Side-chain substitutions in an antibody Fv directed at an OsmC family protein

Target, an OsmC family protein from Aquificota: MAEEKTAVIKLTDEGFIGMMENKDFVLNLTNTTFNATDLMLISIGYCFGITVDAYVKHKNLSISNLRINVKGKKHETENRYEKVDIEVSFDGNLTPEQRERIITIGKRGCTVSNSMLKAPEINVILL

Starting Fv: VH: QVQLQESGPGLVKPSETLSLTCAVSGHSIEIDDDLGWIRQPPGRGLEWIGSIFFMGNIYTNPSLKSRATISVDTSKNQFSLKLNSVTAADTAVYYCAREDEPTIAFAYWGQGTLVTVSS VL: DIQLTQSPSFLSASVGDRVTIICRASQGISSLLAWYQQKPGKAPKLLIYAASRLQSGVPSRFSGSGSGTEFTLTISSLQPEDFATYYCQQTDLYSLTFGQGTKVEIK

Folding the sequences together gives this model.
């Protein structure tokens, strides 16, 4: 069965909050120093990272100091990001082939970046 | 050794669904297996149909316009292809394949099975 | 989508010849490029992975090189069993693409 998720964003007297329909927490977006496109870049890096982490744990590989830098370049004239670079570093006693596999797994398994490259249908409906 | 074997009907009528199964032996299918379907029309080149990657992520060739469905049955150690609404253009030898870790390339192939789409 | 174009599409050669096949990508790709050999009626056989690494059991007369948009398969001294069709294949984030193939025939 295909996974469906619902997120709710509400504007309160104190600012924006976000929550997931099926999760017991509230994300406070009030008075933050970051904006929506910052969250976009963070979500790309997080998605890549959790995929890598799941793979290395599954294969019992030992890595440390996993760091993911996500660099976005905005299009000169259009209101969109045109390029995103994911820079990955980690320590471990791994062969070059194992390192290349880890990167490939992260690239292939990231739903967030996949949803940007094969854009979903977006519908805005006034209830 | 790891072996892959395609099975399914060799003749399918136009507009129907092509259904193939790949049985894997010598290896138990796991979440880190990258498994793919490739086809080759007679006298033509190889065309990737789709793959299932780590954590069950499925990708299919956009040229097939979402007609292809790939699934895994770990209890039978098999993975499958369904291709809807077939035409004569879907006549091909169909291969299943598995990437070998760490090559990141299809090192294991089935023998291929010809599927003819004809009324 | 990334397109792979092989050059030449057909090649006529003699035993002992040095054979070079080129695979060009429509945009830059990583070194995740593979080369396959296919004989009539048989499944493809992996020769080279990661652009330049020789698959186990493949003779050393086969080699691969390249990066970015241009990749090369070389057979240093063609043998009778090397008459076949050769394919390059790449992986991007979302799809795999094969080149159109290069048929190597006996002269």
């Amino acid at each position: 069965m295909a996974e469906e998720k619902t997120a709710v964003i509400k504007l309160t007297d104190e600012g924006f909050i976000g929550m997931m329909e099926n999760k017991d927490f509230v994300l406070n977006l009030t008075n933050t120093t970051f904006n929506a496109t910052d969250l976009m870049l963070i979500s790309i890096g997080y998605c890549f990272g959790i995929t890598v982490d799941a793979y290395v744990k599954h294969k019992n590989l030992s890595i440390s100091n996993l760091r993911i830098n996500v660099k976005g370049k905005k299009h000169e004239t259009e209101n969109r990001y045109e390029k995103v670079d994911i820079e990955v570093s980690f320590d471990g006693n791994l062969t070059p082939e194992q390192r290349e596999r880890i990167i490939t797994i992260g690239k292939r398994g990231c739903t967030v970046s996949n949803s940007m490259l094969k854009a979903p249908e977006i519908n805005v409906i006034l209830l | 050794q790891v072996q892959l074997q395609e099975s399914g009907p060799g003749l399918v009528k136009p507009s129907e669904t092509l259904s193939l199964t790949c049985a894997v032996s010598g290896h138990s299918i796991e979440i880190d297996d990258d498994l793919g379907w490739i086809r080759q029309p007679p006298g033509r080149g190889l065309e990737w149909i789709g793959s299932i990657f780590f954590m069950g992520n499925i990708y299919t060739n956009p040229s097939l316009k979402s007609r292809a469905t790939i699934s895994v049955d770990t209890s039978k150690n098999q993975f499958s292809l369904k291709l809807n609404s077939v035409t004569a253009a879907d006549t091909a030898v169909y291969y299943c394949a598995r990437e070998d870790e760490p090559t990141i390339a299809f090192a294991y192939w089935g023998q291929g099975t010809l599927v003819t789409v004809s009324s | 989508d990334i397109q792979l174009t092989q050059s030449p599409s057909f090649l006529s050669a003699s035993v002992g010849d040095r054979v070079t096949i080129i695979c060009r990508a429509s945009q830059g790709i990583s070194s995740l490029l593979a080369w396959y050999q296919q004989k009539p009626g048989k499944a493809p056989k992996l020769l080279i992975y990661a652009a330049s690494r020789l698959q186990s059991g493949v003779p050393s007369r086969f080699s691969g090189s390249g990066s970015g948009t241009e990749f090369t398969l070389t057979i240093s001294s063609l043998q009778p069993e090397d008459f076949a069709t050769y394919y390059c294949q790449q992986t991007d984030l979302y799809s795999l693409t094969f080149g159109q193939g290069t048929k190597v025939e006996i002269k």

The site was largely helical. It comprised a stretch bearing A54, Y55, H58 and K59, a highly charged stretch from E97 to R108, and residues extending to K118. Numbering is sequential along each chain; antibody residues are marked heavy or light, and unmarked residues belong to the target. All structures and outcomes were predicted computationally, and none was checked by experiment. Each trial modified, and was compared with, the best design so far, termed the template.

Trial 1. Heavy E99S and light L32V shortened a CDR-H3 glutamate that formed salt bridges with R101 and R108 and a CDR-L1 leucine that lay against E100. The variant was expected to be a weaker binder than the starting design. No reliable complex emerged, though losing an acid between two arginines was a plausible cause.

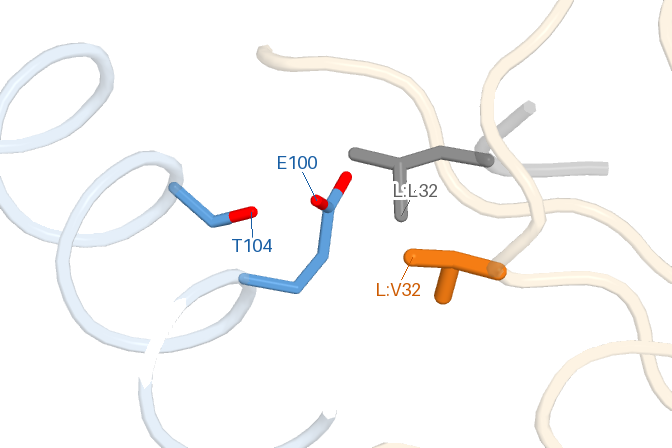
Light L32V near E100 and T104, with the old side chain gray, the new one orange and target residues blue. Dashes in these pictures mark polar contacts in a single prediction; the discussion ignores those that don't recur across predictions.

Trial 2. Heavy F53W, F54Y and T60D altered CDR-H2, where the first phenylalanine rested on R108, the second on A54, Y55 and I105, and the threonine grazed K118. Weaker binding was expected. The binding mode was uncertain, but the larger aromatics may have fitted poorly.

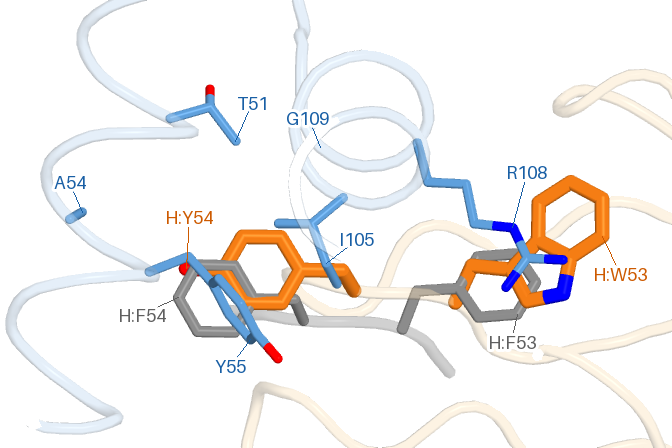
Heavy F53W and F54Y near A54, Y55, I105 and R108.

Trial 3. Heavy D32E and E99R were combined with light Y94L. The aspartate had contacted H58, K59 and R101, the glutamate both R101 and R108, and the tyrosine S113, N114 and L117. This Fv was expected to bind more weakly and could not be placed with confidence. An arginine facing two others would probably be repelled.

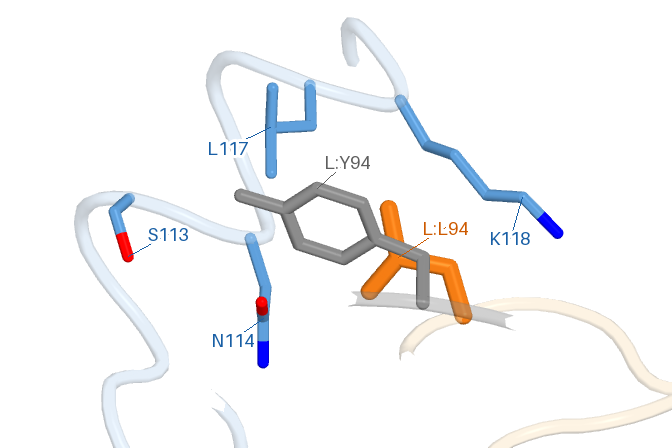
Light Y94L near S113, N114, L117 and K118.

Trial 4. Light Y94L, replacing the same CDR-L3 tyrosine, was paired with light S31D, at a serine hydrogen-bonded to E100. The expected result was a weaker binder, with no dependable structure. Aspartate may have repelled E100, or leucine may have covered less surface than the ring.

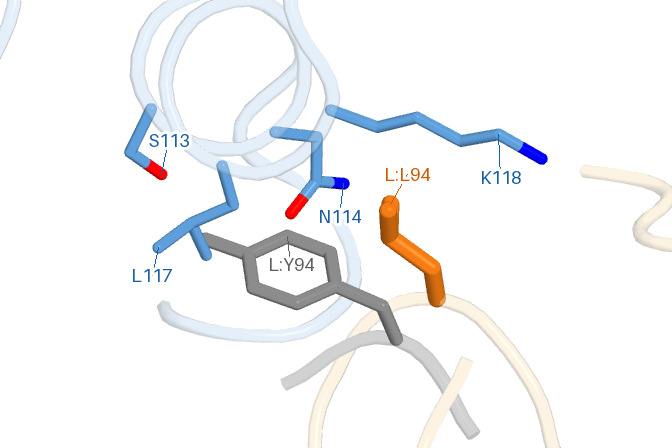
Light Y94L beside S113, N114 and L117.

Trial 5. Heavy F54Y added a hydroxyl to the ring lying on A54, Y55 and I105, while light S31Y replaced the serine bonded to E100. Binding was expected to weaken, and the orientation was unresolved. A hydroxyl might be costly to bury in that largely nonpolar patch, although heavy F54Y was never tested alone.

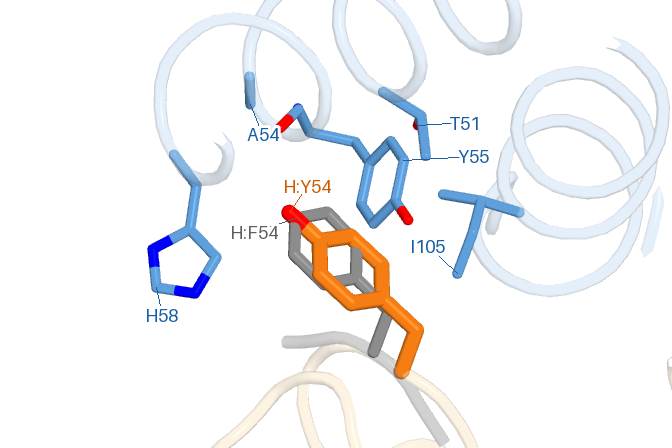
Heavy F54Y near T51, A54, Y55, H58 and I105.

Trial 6. Heavy D32S replaced the CDR-H1 aspartate that touched H58, paired with K59 and bonded to R101 through the backbone; heavy P102W replaced a CDR-H3 proline that only brushed E97. The design was expected to be a stronger binder and became the template. The serine kept the backbone bond and met Y55, while heavy E30 engaged H58 and K59. The tryptophan spread over E97, Q98 and R101, so added buried surface, with the salt bridge to K59 replaced, may explain the gain.

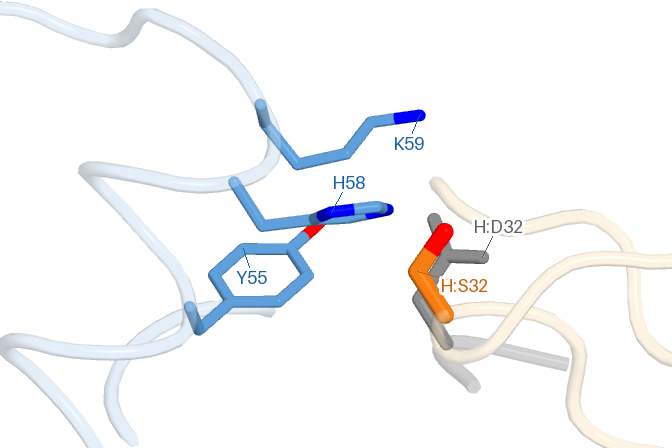
Heavy D32S near Y55, H58 and K59.

Trial 7. Heavy F53D put an acid in place of the ring on R108, and heavy E101R reversed the charge of a residue that contacted Y55, K59 and R101. A much weaker binder was expected. No trustworthy complex was obtained; arginine beside K59 and R101 would probably turn attraction into repulsion.

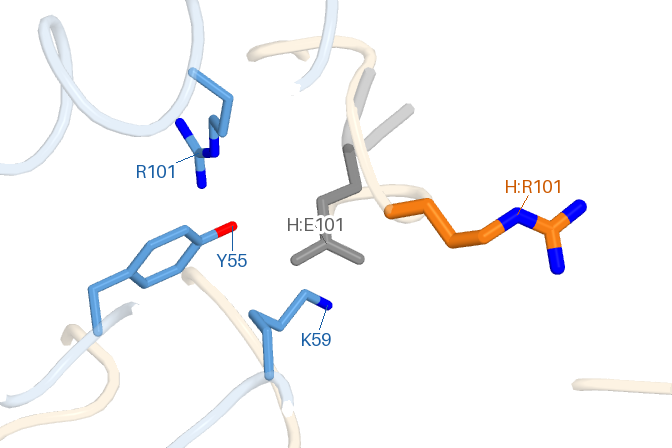
Heavy E101R near Y55, K59 and R101.

Trial 8. Heavy N57K changed a CDR-H2 residue in marginal contact with R108 and G109, and heavy T103G a CDR-H3 residue with no persistent contact. Stronger binding was expected, and both were carried forward. The lysine hydrogen-bonded to the backbone of G109, and the glycine backbone to R101. Glycine may have let the loop settle closer, as heavy W102 also reached Y55, although heavy E101 lost its bond to that residue.

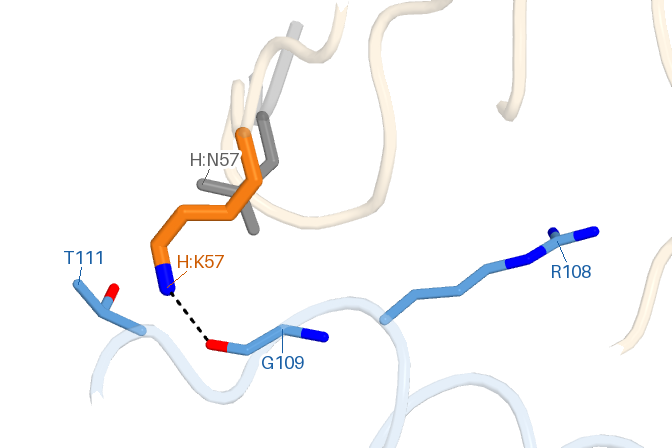
Heavy N57K near R108, G109 and T111.

Trial 9. Heavy I31E and S32L changed CDR-H1 residues that rested on H58 and Y55, respectively. The variant was expected to be a far weaker binder. Neither new residue held a contact, and light Y94 lost its interactions with K107 and R108. Added charge or bulk may have displaced the loop and shifted the whole Fv.

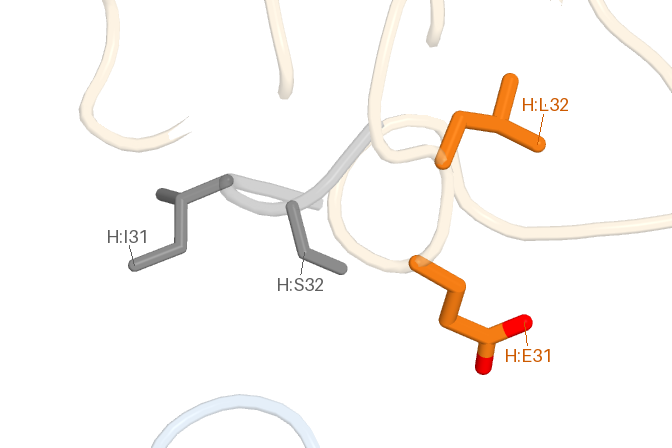
Heavy I31E and S32L, with the old binder laid onto the new pose and no target residue near enough to draw.

Trial 10. Heavy W102H shrank the ring that by now spanned Y55, K59, L61, E97, Q98 and R101; light R53V removed a CDR-L2 arginine that touched E97 and paired with E100. Expected binding fell sharply, and no credible arrangement was found. Reduced packing, the missing salt bridge or both could have been responsible.

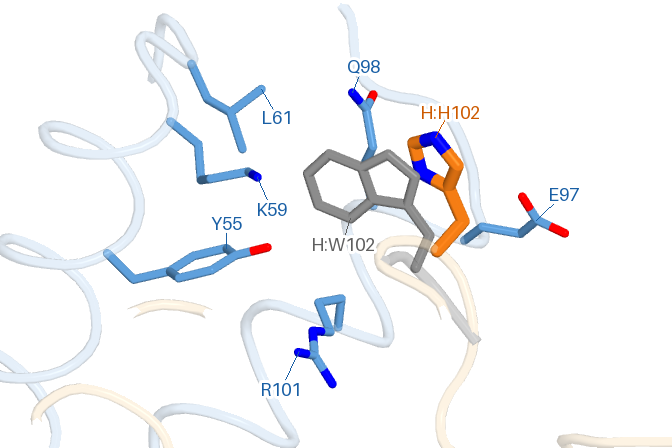
Heavy W102H among Y55, K59, L61, E97, Q98 and R101.

Trial 11. Heavy G56N accompanied light S95P and L96F in CDR-L3. Of the original residues, only the leucine reached the target, skimming R108. This combination was expected to be a stronger binder and was adopted as the template. The phenylalanine lay against R108, the proline grazed K118, and the asparagine made no lasting contact. Heavy F53 gained I105 and G109, while heavy K57 and Y59 lost bonds to the target backbone. Aromatic rings pair well with arginine, and proline may have stiffened the loop, but their contributions were not separated.

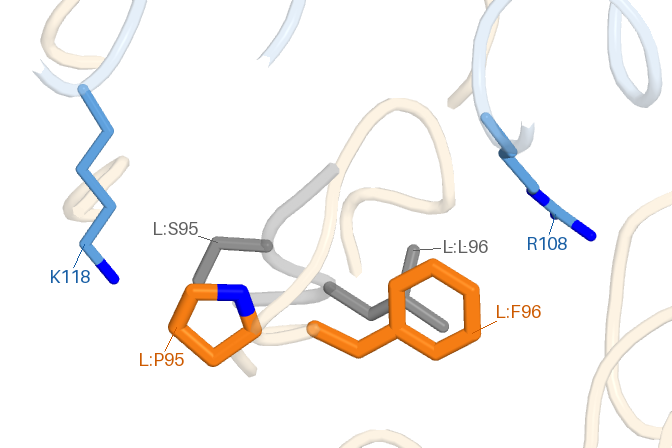
Light S95P and L96F near R108 and K118.

Trial 12. Heavy E101D shortened the acid paired with K59, and light Y94W enlarged a ring now lying on R108. The Fv was expected to bind less strongly. The aspartate kept its backbone bond to R101 but lost K59, presumably for lack of reach, while the tryptophan contacted K118 instead of R108.

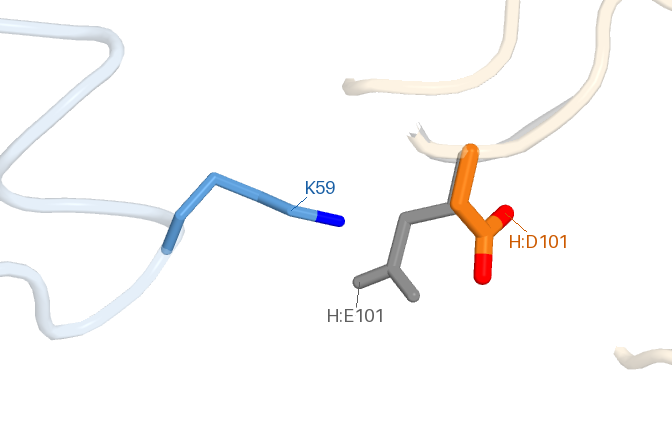
Heavy E101D near K59.

Trial 13. Heavy F53L, E99W and I104N replaced the ring on I105, R108 and G109, the acid bridging R101 and R108, and an isoleucine that rested on T104 and bonded to R108 through the backbone. A considerably weaker binder was expected. The leucine retained only R108, the other two made glancing contacts, and heavy D34 also lost its salt bridge to R108. Leaving the arginines short of acidic partners was a likely cause.

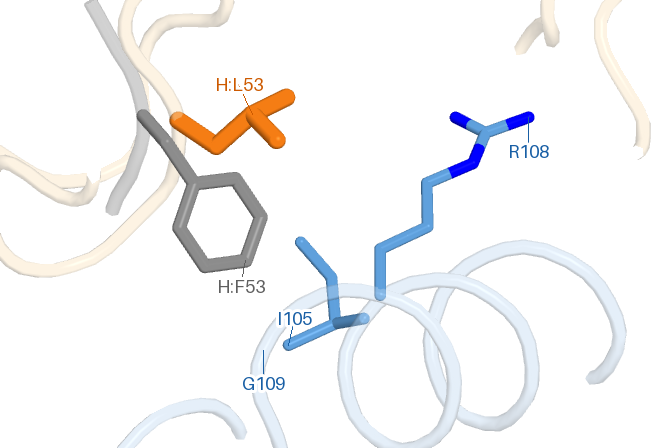
Heavy F53L near I105, R108 and G109.

Trial 14. Heavy D34E lengthened the CDR-H1 acid paired with R101 and R108, and heavy F53G removed the ring on I105, R108 and G109. Expected binding was essentially unchanged, so the template was kept. The glutamate held only R108 and the glycine made no stable contact. Heavy F54 gained T51 while losing H58, and heavy W102 regained Y55, which may have compensated. The heavy F53 ring thus appeared dispensable, at least in this pairing.

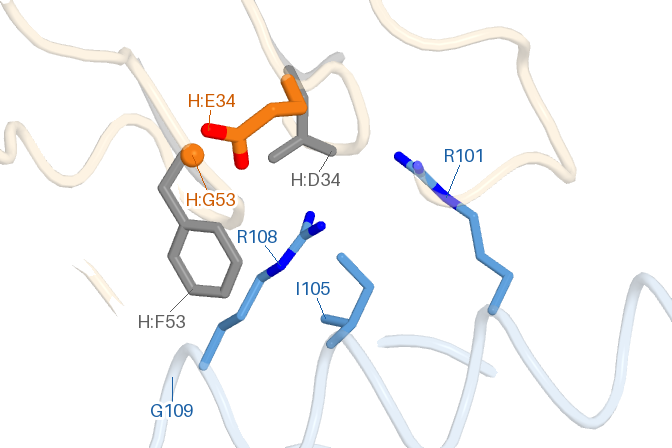
Heavy D34E and F53G near R101, I105, R108 and G109.

Trial 15. Heavy D100Y changed a residue at the fringe of R101; light T91K and D92E changed a threonine with a backbone bond to R108 and an aspartate paired with K107. The design was expected to be a much weaker binder. The tyrosine merely skimmed E97 and the glutamate preserved the salt bridge, but the lysine sat close to R108, suggesting charge repulsion.

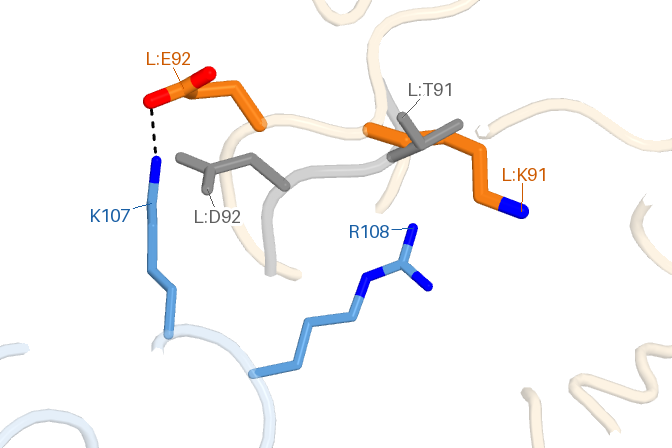
Light T91K and D92E near K107 and R108.

The best design overall came from trial 11 and carried heavy D32S, G56N, N57K, P102W and T103G with light S95P and L96F. It was expected to be a far stronger binder than the starting Fv, although its interface was predicted with only moderate confidence.

Final Fv: VH: QVQLQESGPGLVKPSETLSLTCAVSGHSIEISDDLGWIRQPPGRGLEWIGSIFFMNKIYTNPSLKSRATISVDTSKNQFSLKLNSVTAADTAVYYCAREDEWGIAFAYWGQGTLVTVSS VL: DIQLTQSPSFLSASVGDRVTIICRASQGISSLLAWYQQKPGKAPKLLIYAASRLQSGVPSRFSGSGSGTEFTLTISSLQPEDFATYYCQQTDLYPFTFGQGTKVEIK

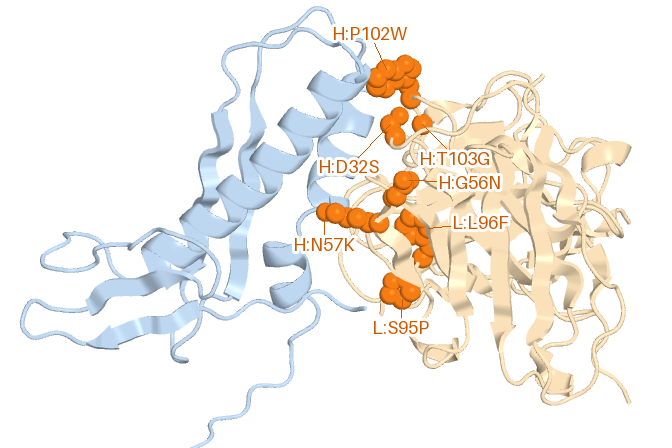
The final complex, with the target pale blue, the binder pale orange and substituted side chains as orange spheres.

The predictions favored acids facing the target's basic residues: heavy D34 and E99 at R101 and R108, heavy E30 and a full-length glutamate at heavy 101 against K59, and light D92 at K107. The acidic E97 and E100 were met by light R53. Aromatics supplied much of the packing, with heavy F54 on A54, Y55 and I105, heavy W102 across K59, L61, Q98 and R101, and light Y94 and F96 on R108. Small residues suited heavy 32 and 103, where backbone bonds reached R101. Because substitutions always came in groups, these assignments remain inferences. On that basis, the changes to avoid were positive charge at heavy 99, heavy 101 or light 91, charge or bulk at heavy 31 and 32, and smaller or more polar residues at heavy 102 and 104.